# Nanobody variants against FAD assembly factor SdhE

Target, SdhE from Gammaproteobacteria: MNSLDPTALRRIKWRCRRGMLELDMMLQSFFEQRFENLDCQQQQMFTRLLDYPDQSLLEWLSGAPIDADKDVRDIVEQLRHFSSAGA

Starting nanobody, numbered sequentially along the chain: EVQLQASGGGFVQPGGSLRLSCAASGATISTKPMGWFRQAPGKEREFVSAILPGGGDLHYYADSVKGRFTISRDNSKNTVYLQMNSLRAEDTATYYCAWLKGFFLTDGNLYWGQGTQVTVSS

Backbone model:
């Protein structure tokens, strides 16, 4: 079980709010449904992902080639699988 | 089976107001992303507004309607509203209520109710 204190969780939840409808639907759903089940490394990678610009996130989650390191690649792939994009 | 019924349209002068309602049956909408879209004759359907559940309601608006339209939800009535103020001629369209079933706003990810006509004219 990978625990963060409640303040840290609220901060990450807030950072999932990007102001773009599609990103907000995807990031918030993933956070609410999967984040606390991730191990510590995966939680850190998701948090790092939130530091990227909205355009990069949208492109990657829509299926564009991921021009990023392996850790970012892995978490984007998890988000893609979670979203079942195009279903 | 989910059914969405939009209502509240009508004829109004520029600068006027209307409130649209979207009643849902066959499912509870409190956990569902819901939205409003519109289509004018000869134009593509366009996004107007959306409301998401989670940590309070999150509200989204197309740039053309920001500051004039307000989306809201009453979960006790299983209803989504669109308050339209300062209406302009370019707001004339059929307005549709939709459930946003997927994360991208493509045809396969949207479930549409019947539309309601809004006509803004002098």
């Amino acid at each position: 079980m990978n625990s963060l204190d409640p303040t840290a969780l609220r901060r990450i939840k807030w950072r999932c709010r990007r102001g773009m409808l599609e990103l907000d639907m995807m990031l918030q759903s993933f956070f609410e449904q999967r984040f606390e089940n991730l191990d510590c490394q995966q939680q850190q990678m998701f948090t790092r992902l939130l530091d990227y610009p909205d355009q990069s996130l949208l492109e990657w989650l829509s299926g564009a080639p991921i021009d990023a390191d392996k850790d970012v690649r892995d978490i984007v792939e998890q988000l893609r699988h979670f979203s079942s994009a195009g279903a | 089976e989910v059914q969405l019924q939009a209502s509240g349209g009508g004829f109004v002068q520029p600068g006027g107001s209307l409130r649209l309602s979207c009643a849902a049956s066959g499912a509870t909408i409190s956990t569902k992303p819901m939205g409003w879209f519109r289509q004018a004759p000869g134009k593509e359907r366009e996004f107007v507004s959306a409301i998401l559940p989670g940590g309070g309601d999150l509200h989204y608006y197309a740039d053309s309607v920001k500051g004039r339209f307000t989306i809201s939800r009453d979960n006790s009535k299983n209803t989504v509203y669109l308050q339209m103020n300062s209406l302009r001629a370019e707001d004339t369209a059929t307005y549709y209520c939709a459930w946003l079933k997927g994360f991208f706003l493509t045809d396969g990810n949207l479930y549409w109710g019947q539309g309601t006509q809004v006509t803004v004219s002098s």

All structures and effects on binding were computed rather than measured.

## CDR3 and the edge of CDR2

In step 1, G102→Y/F103→Y/G108→N appeared in the prediction to impair binding. Binder F103 had packed against target M25, M26, S29, F82 and S83, whereas G102 only grazed target M25 and G108 made no consistent contact. The variant could not be placed reliably, and the three mutations could not be judged separately.

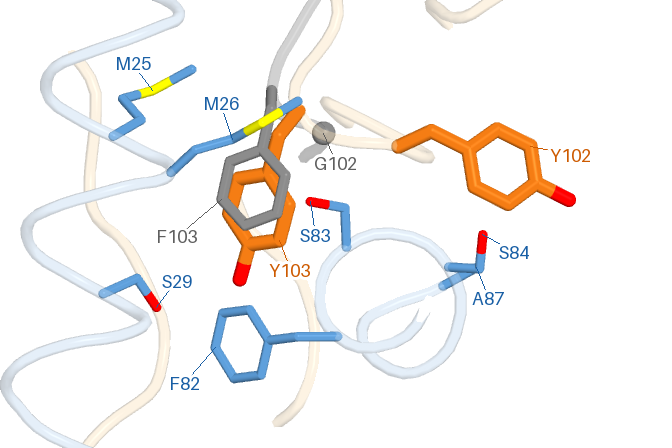
F103→Y and G102→Y near target M25, M26, S29, F82 and S83, with old side chains gray, new ones orange and target residues blue. Dashes in these pictures mark polar contacts in a single prediction; the text goes by what most predictions agree on, which may be fewer bonds.

In step 2, L58→F gave a binder predicted to be on par with the parent sequence. In CDR2, the leucine had brushed target R17 and Q28, and the phenylalanine packed against both. Fuller contact with these polar residues evidently added little, and the leucine stayed.

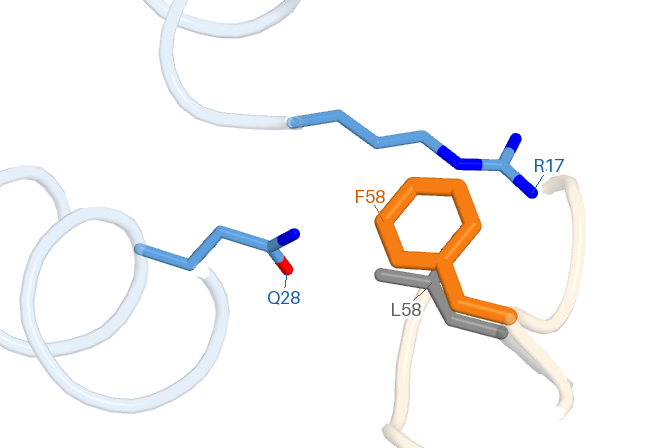
L58→F beside target R17 and Q28.

In step 3, the computed effect of F104→N was to reduce binding. The CDR3 ring had rested on target E22, M26, L58, L61 and S62, while the asparagine variant had no dependable pose. A small polar amide was probably a poor partner for the methionine and leucines of this patch.

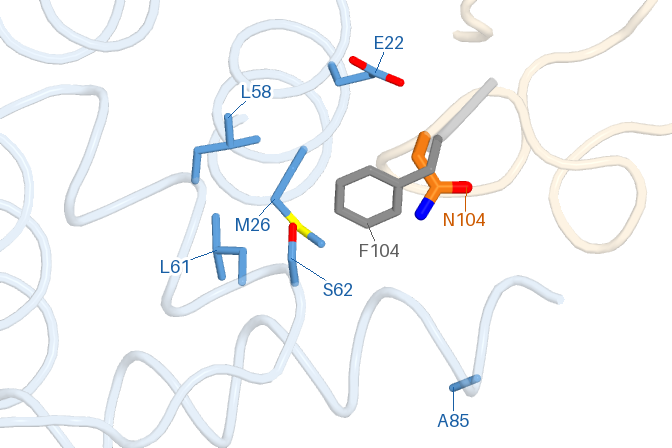
F104→N with target E22, M26, L58, L61 and S62.

In step 4, L52→I/L100→D/F103→N was predicted to impair binding severely. All three original residues had packed on target M25, with binder L52 also reaching target L21. The variant's placement was uncertain. Replacing two hydrophobic side chains with polar ones around the methionine was a plausible, though unisolated, cause.

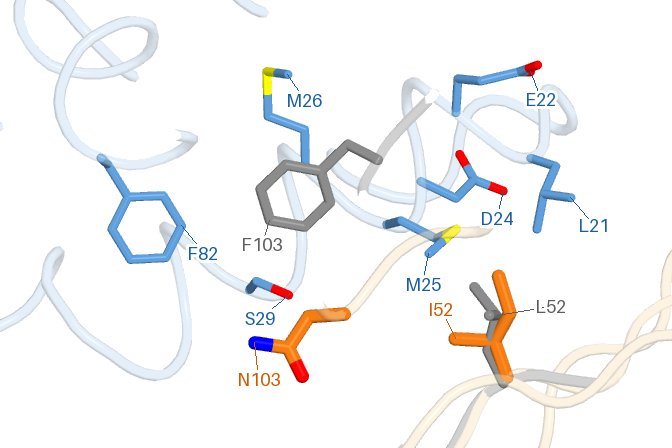
F103→N and L52→I, laid onto the parent pose, near target L21, M25, M26 and F82.

In step 5, G55→H/L100→R/G108→N left the modelled binder far looser than the parent sequence, with no reliable pose. Binder G55 had skimmed target K13, and G108 had no steady partner. The arginine put a charge where leucine had covered target M25, which may have been costly, although the other mutations could have contributed.

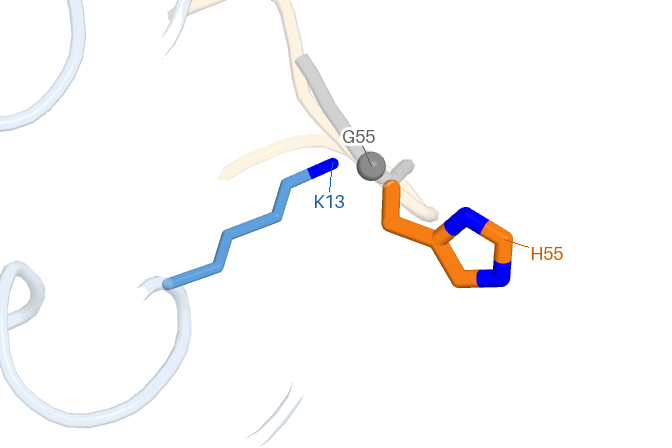
G55→H, laid onto the parent pose, beside target K13.

In step 6, F103→N alone reduced predicted binding. No convincing pose replaced the one in which the ring lay against target M25, M26 and F82, suggesting that this patch needed a hydrophobic partner. The loss was smaller than in step 4, so L52→I, L100→D or both had probably added to that earlier penalty.

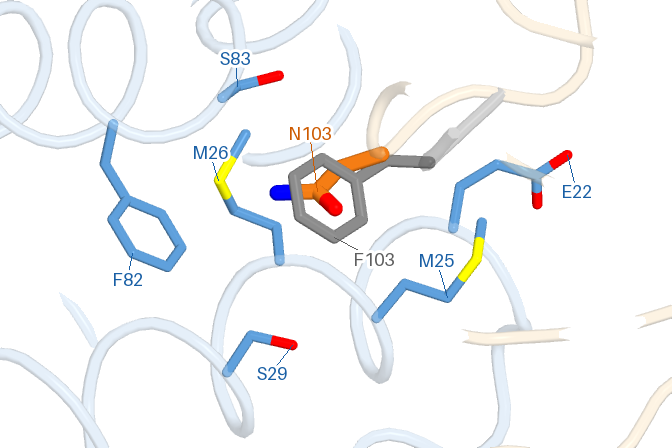
F103→N with target M25, M26, S29, F82 and S83.

## CDR1 and the surface around target L21 and M25

In step 7, P33→I appeared to weaken binding in the model. The CDR1 proline had packed on target M25, and the isoleucine variant could not be positioned with confidence. Both residues are nonpolar, and the contacts did not explain the loss.

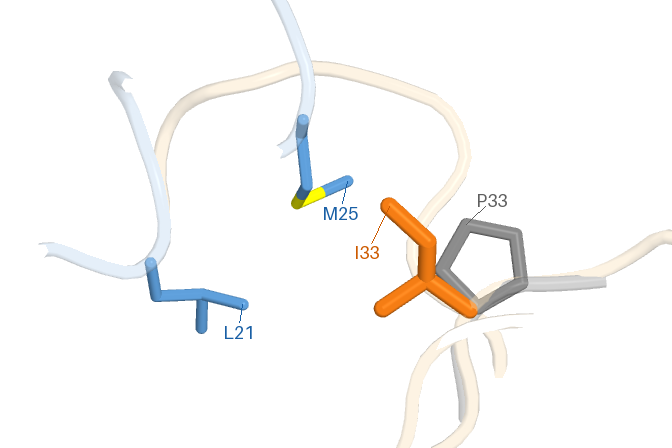
P33→I, laid onto the parent pose, near target L21 and M25.

In step 8, L52→N/L58→H/F104→L yielded a binder expected to be looser than the parent sequence, and its pose was unresolved. Binder L52 had covered target L21 and M25, binder L58 had lain at the rim, and F104 had occupied the patch around target L61. An amide at position 52 might have suited its nonpolar neighbors poorly, but no single mutation could be blamed.

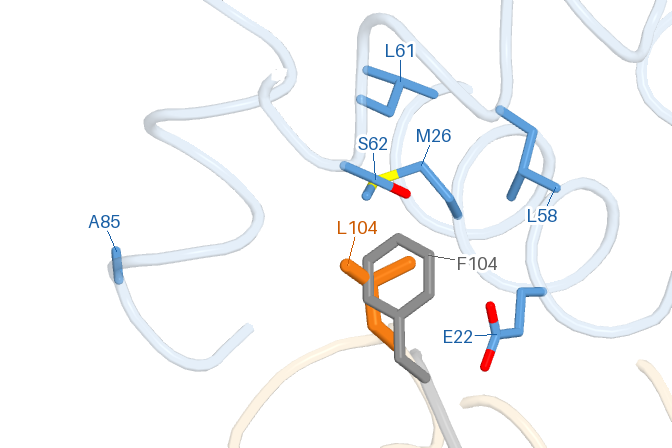
F104→L with target E22, M26, L58, L61 and S62.

In step 9, the predicted result of G102→H/L105→D/G108→S was reduced binding, again without a trustworthy pose. Of the three original residues, only binder L105 had packed firmly, against target L21. An aspartate there would bring a negative charge to a hydrophobic contact next to target E22, a possible reason that was not tested alone.

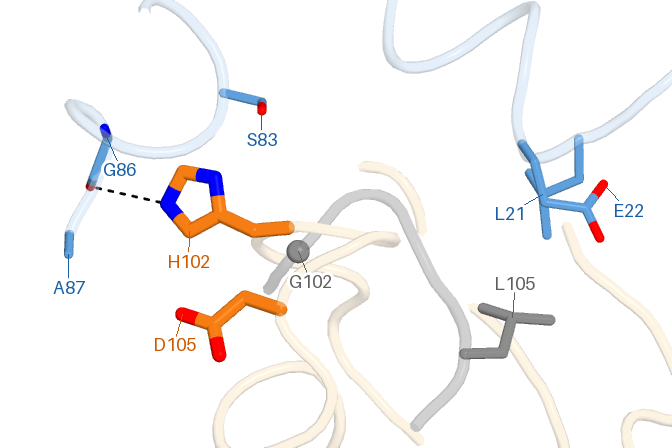
G102→H and L105→D near target L21, E22, S83, G86 and A87.

## The rim of the interface

In step 10, L58→W appeared to leave computed binding essentially unchanged. Like phenylalanine, tryptophan packed on target R17 and Q28, which the binder's leucine had only brushed. The position seemed to tolerate large rings without rewarding them, and the starting design remained the parent sequence.

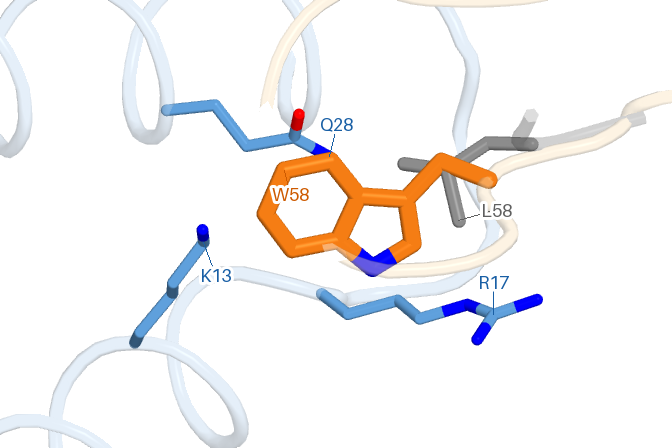
L58→W beside target K13, R17 and Q28.

In step 11, G55→S produced a binder predicted to be tighter, and it became the parent sequence. The glycine had lightly touched target K13, whereas the serine lightly touched target E32. So slight a contact did not explain the gain. The change of neighbor suggested a shifted pose, perhaps because serine restricts the CDR2 backbone more than glycine does.

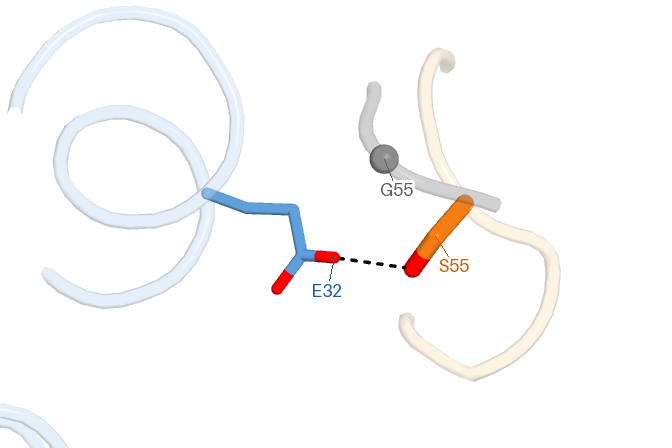
G55→S beside target E32, with the old binder laid onto the new pose.

In step 12, the modelled effect of G102→Y was a large reduction in binding. In the new parent sequence, this CDR3 glycine just reached target S83, and the tyrosine variant had no credible pose. There may have been too little room for a ring, or the loop may have needed a backbone conformation that favors glycine.

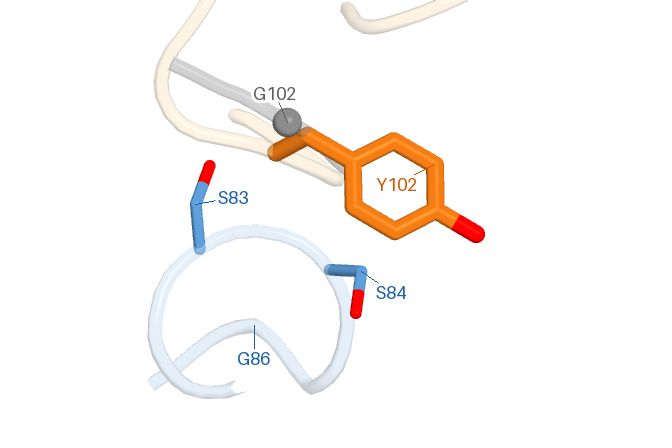
G102→Y near target S83, S84 and G86.

## The patches around target F82 and L61

In step 13, P33→W was predicted to improve binding and was carried forward. The binder's proline by then made only glancing contact with target G86, whereas the tryptophan packed on target M25 and F82. Its broad ring probably covered nonpolar surface that proline could not reach. Isoleucine had fared differently here, but it has another shape and was tested before G55→S.

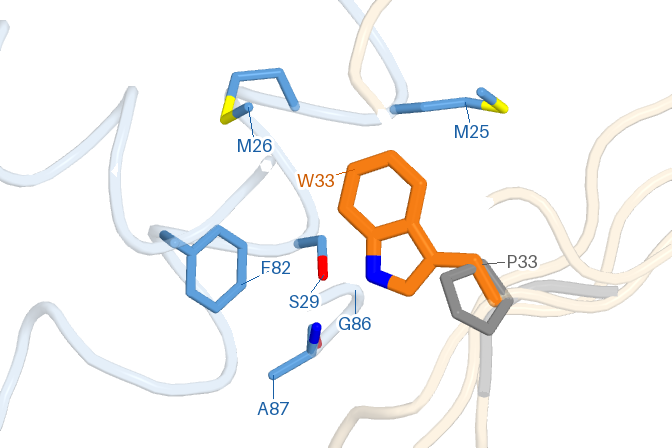
P33→W with target M25, M26, S29, F82 and G86.

In step 14, F104→L gave a binder expected to be tighter than the parent sequence, and it was retained. Binder F104 had by then been packing only on target S62. The leucine lightly touched target E22, L58 and S62, while neighboring binder L105 gained packing on target E22. A smaller but still hydrophobic residue may have let CDR3 settle more closely. The same mutation had been part of the loss in step 8, with other partners and a different parent sequence.

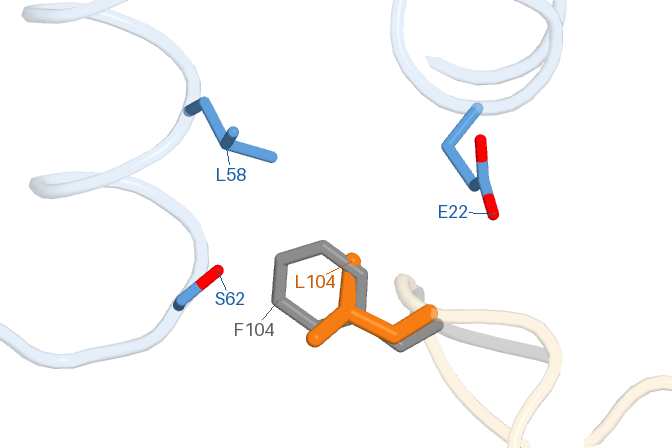
F104→L beside target E22, L58 and S62.

In step 15, the computed effect of G56→D/L100→I/K101→I was to strengthen binding, and all three mutations were kept. Binder position 56 had no consistent contact before or after. At position 100, packing on target M25 became a light touch, and position 101 went from grazing target S83 and A87 to grazing S83 alone. These contacts did not account for the gain, and no mutation could be credited individually.

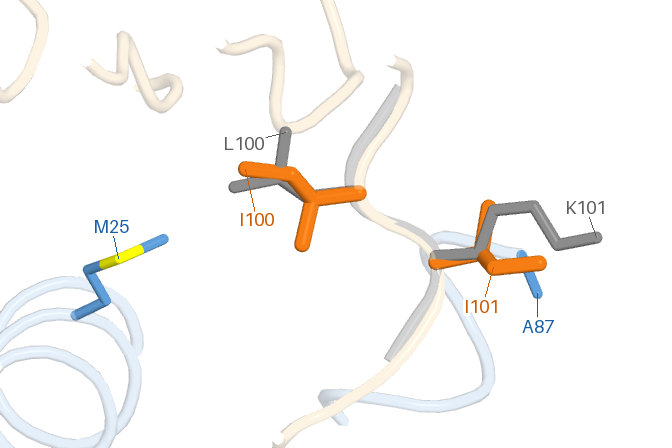
K101→I and L100→I near target M25 and A87.

In step 16, F103→Y was predicted to impair binding sharply and was not kept. Binder F103 now packed on target E22, L23, M26, L58 and L61, largely the patch first held by F104. The tyrosine formed a hydrogen bond to the backbone of target L61 but packed only on M26 and L61, and binder W33 lost its packing on target M26. Accommodating the hydroxyl probably displaced the ring, costing more than the hydrogen bond returned.

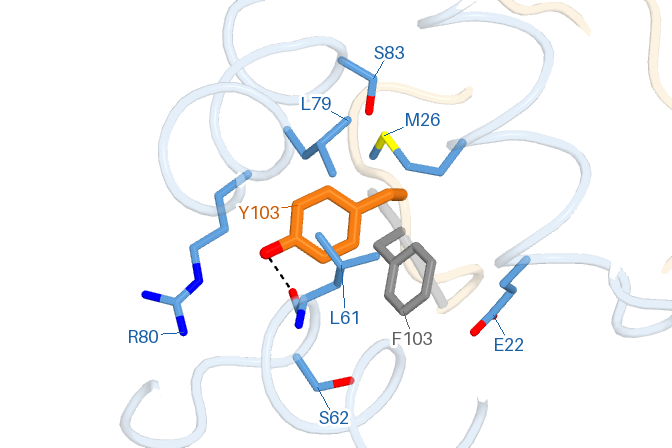
F103→Y with target E22, M26, L61 and S62.

## The final interface

The best design, from step 15, carried P33→W/G55→S/G56→D/L100→I/K101→I/F104→L. It had a confidently modelled interface and was predicted to bind far better than the starting nanobody.

Final sequence: EVQLQASGGGFVQPGGSLRLSCAASGATISTKWMGWFRQAPGKEREFVSAILPGSDDLHYYADSVKGRFTISRDNSKNTVYLQMNSLRAEDTATYYCAWIIGFLLTDGNLYWGQGTQVTVSS

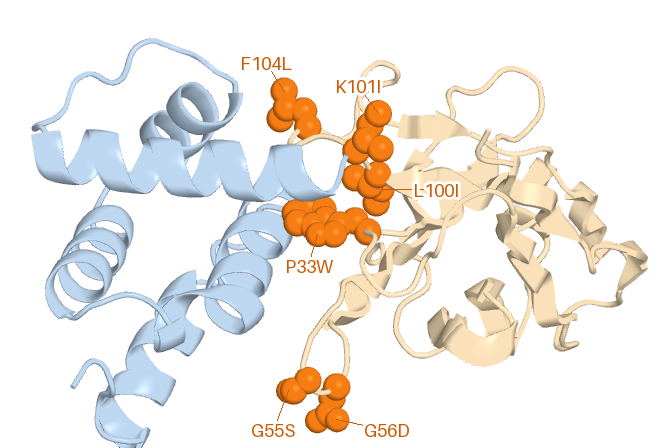
The final complex, with the target pale blue, the binder pale orange and side chains that differ from the start shown as orange spheres.

The predictions favored hydrophobic coverage of the target's helical surface around L21, M25 and M26. Two binder rings held the adjoining patches: W33 on target M25, M26, S29 and F82, and F103 on target E22, L23, M26, L58 and L61. Binder F47, A50, L52 and L105 added nonpolar packing on target L21 or M25. Framework Y60 covered both and hydrogen-bonded to target Q28, while the backbone of binder P53 hydrogen-bonded to target Q33.

Around this core, the models preferred serine at binder position 55, glycine at 102 and, once W33 was present, leucine at 104. Aromatic rings at binder position 58 brought no advantage in the starting pose. The predictions argued against tyrosine at 102 or 103, asparagine at 103 or 104, and isoleucine at 33 in the starting design. They also disfavored polar or charged residues at 52, 100 and 105, although that evidence came only from combined mutations.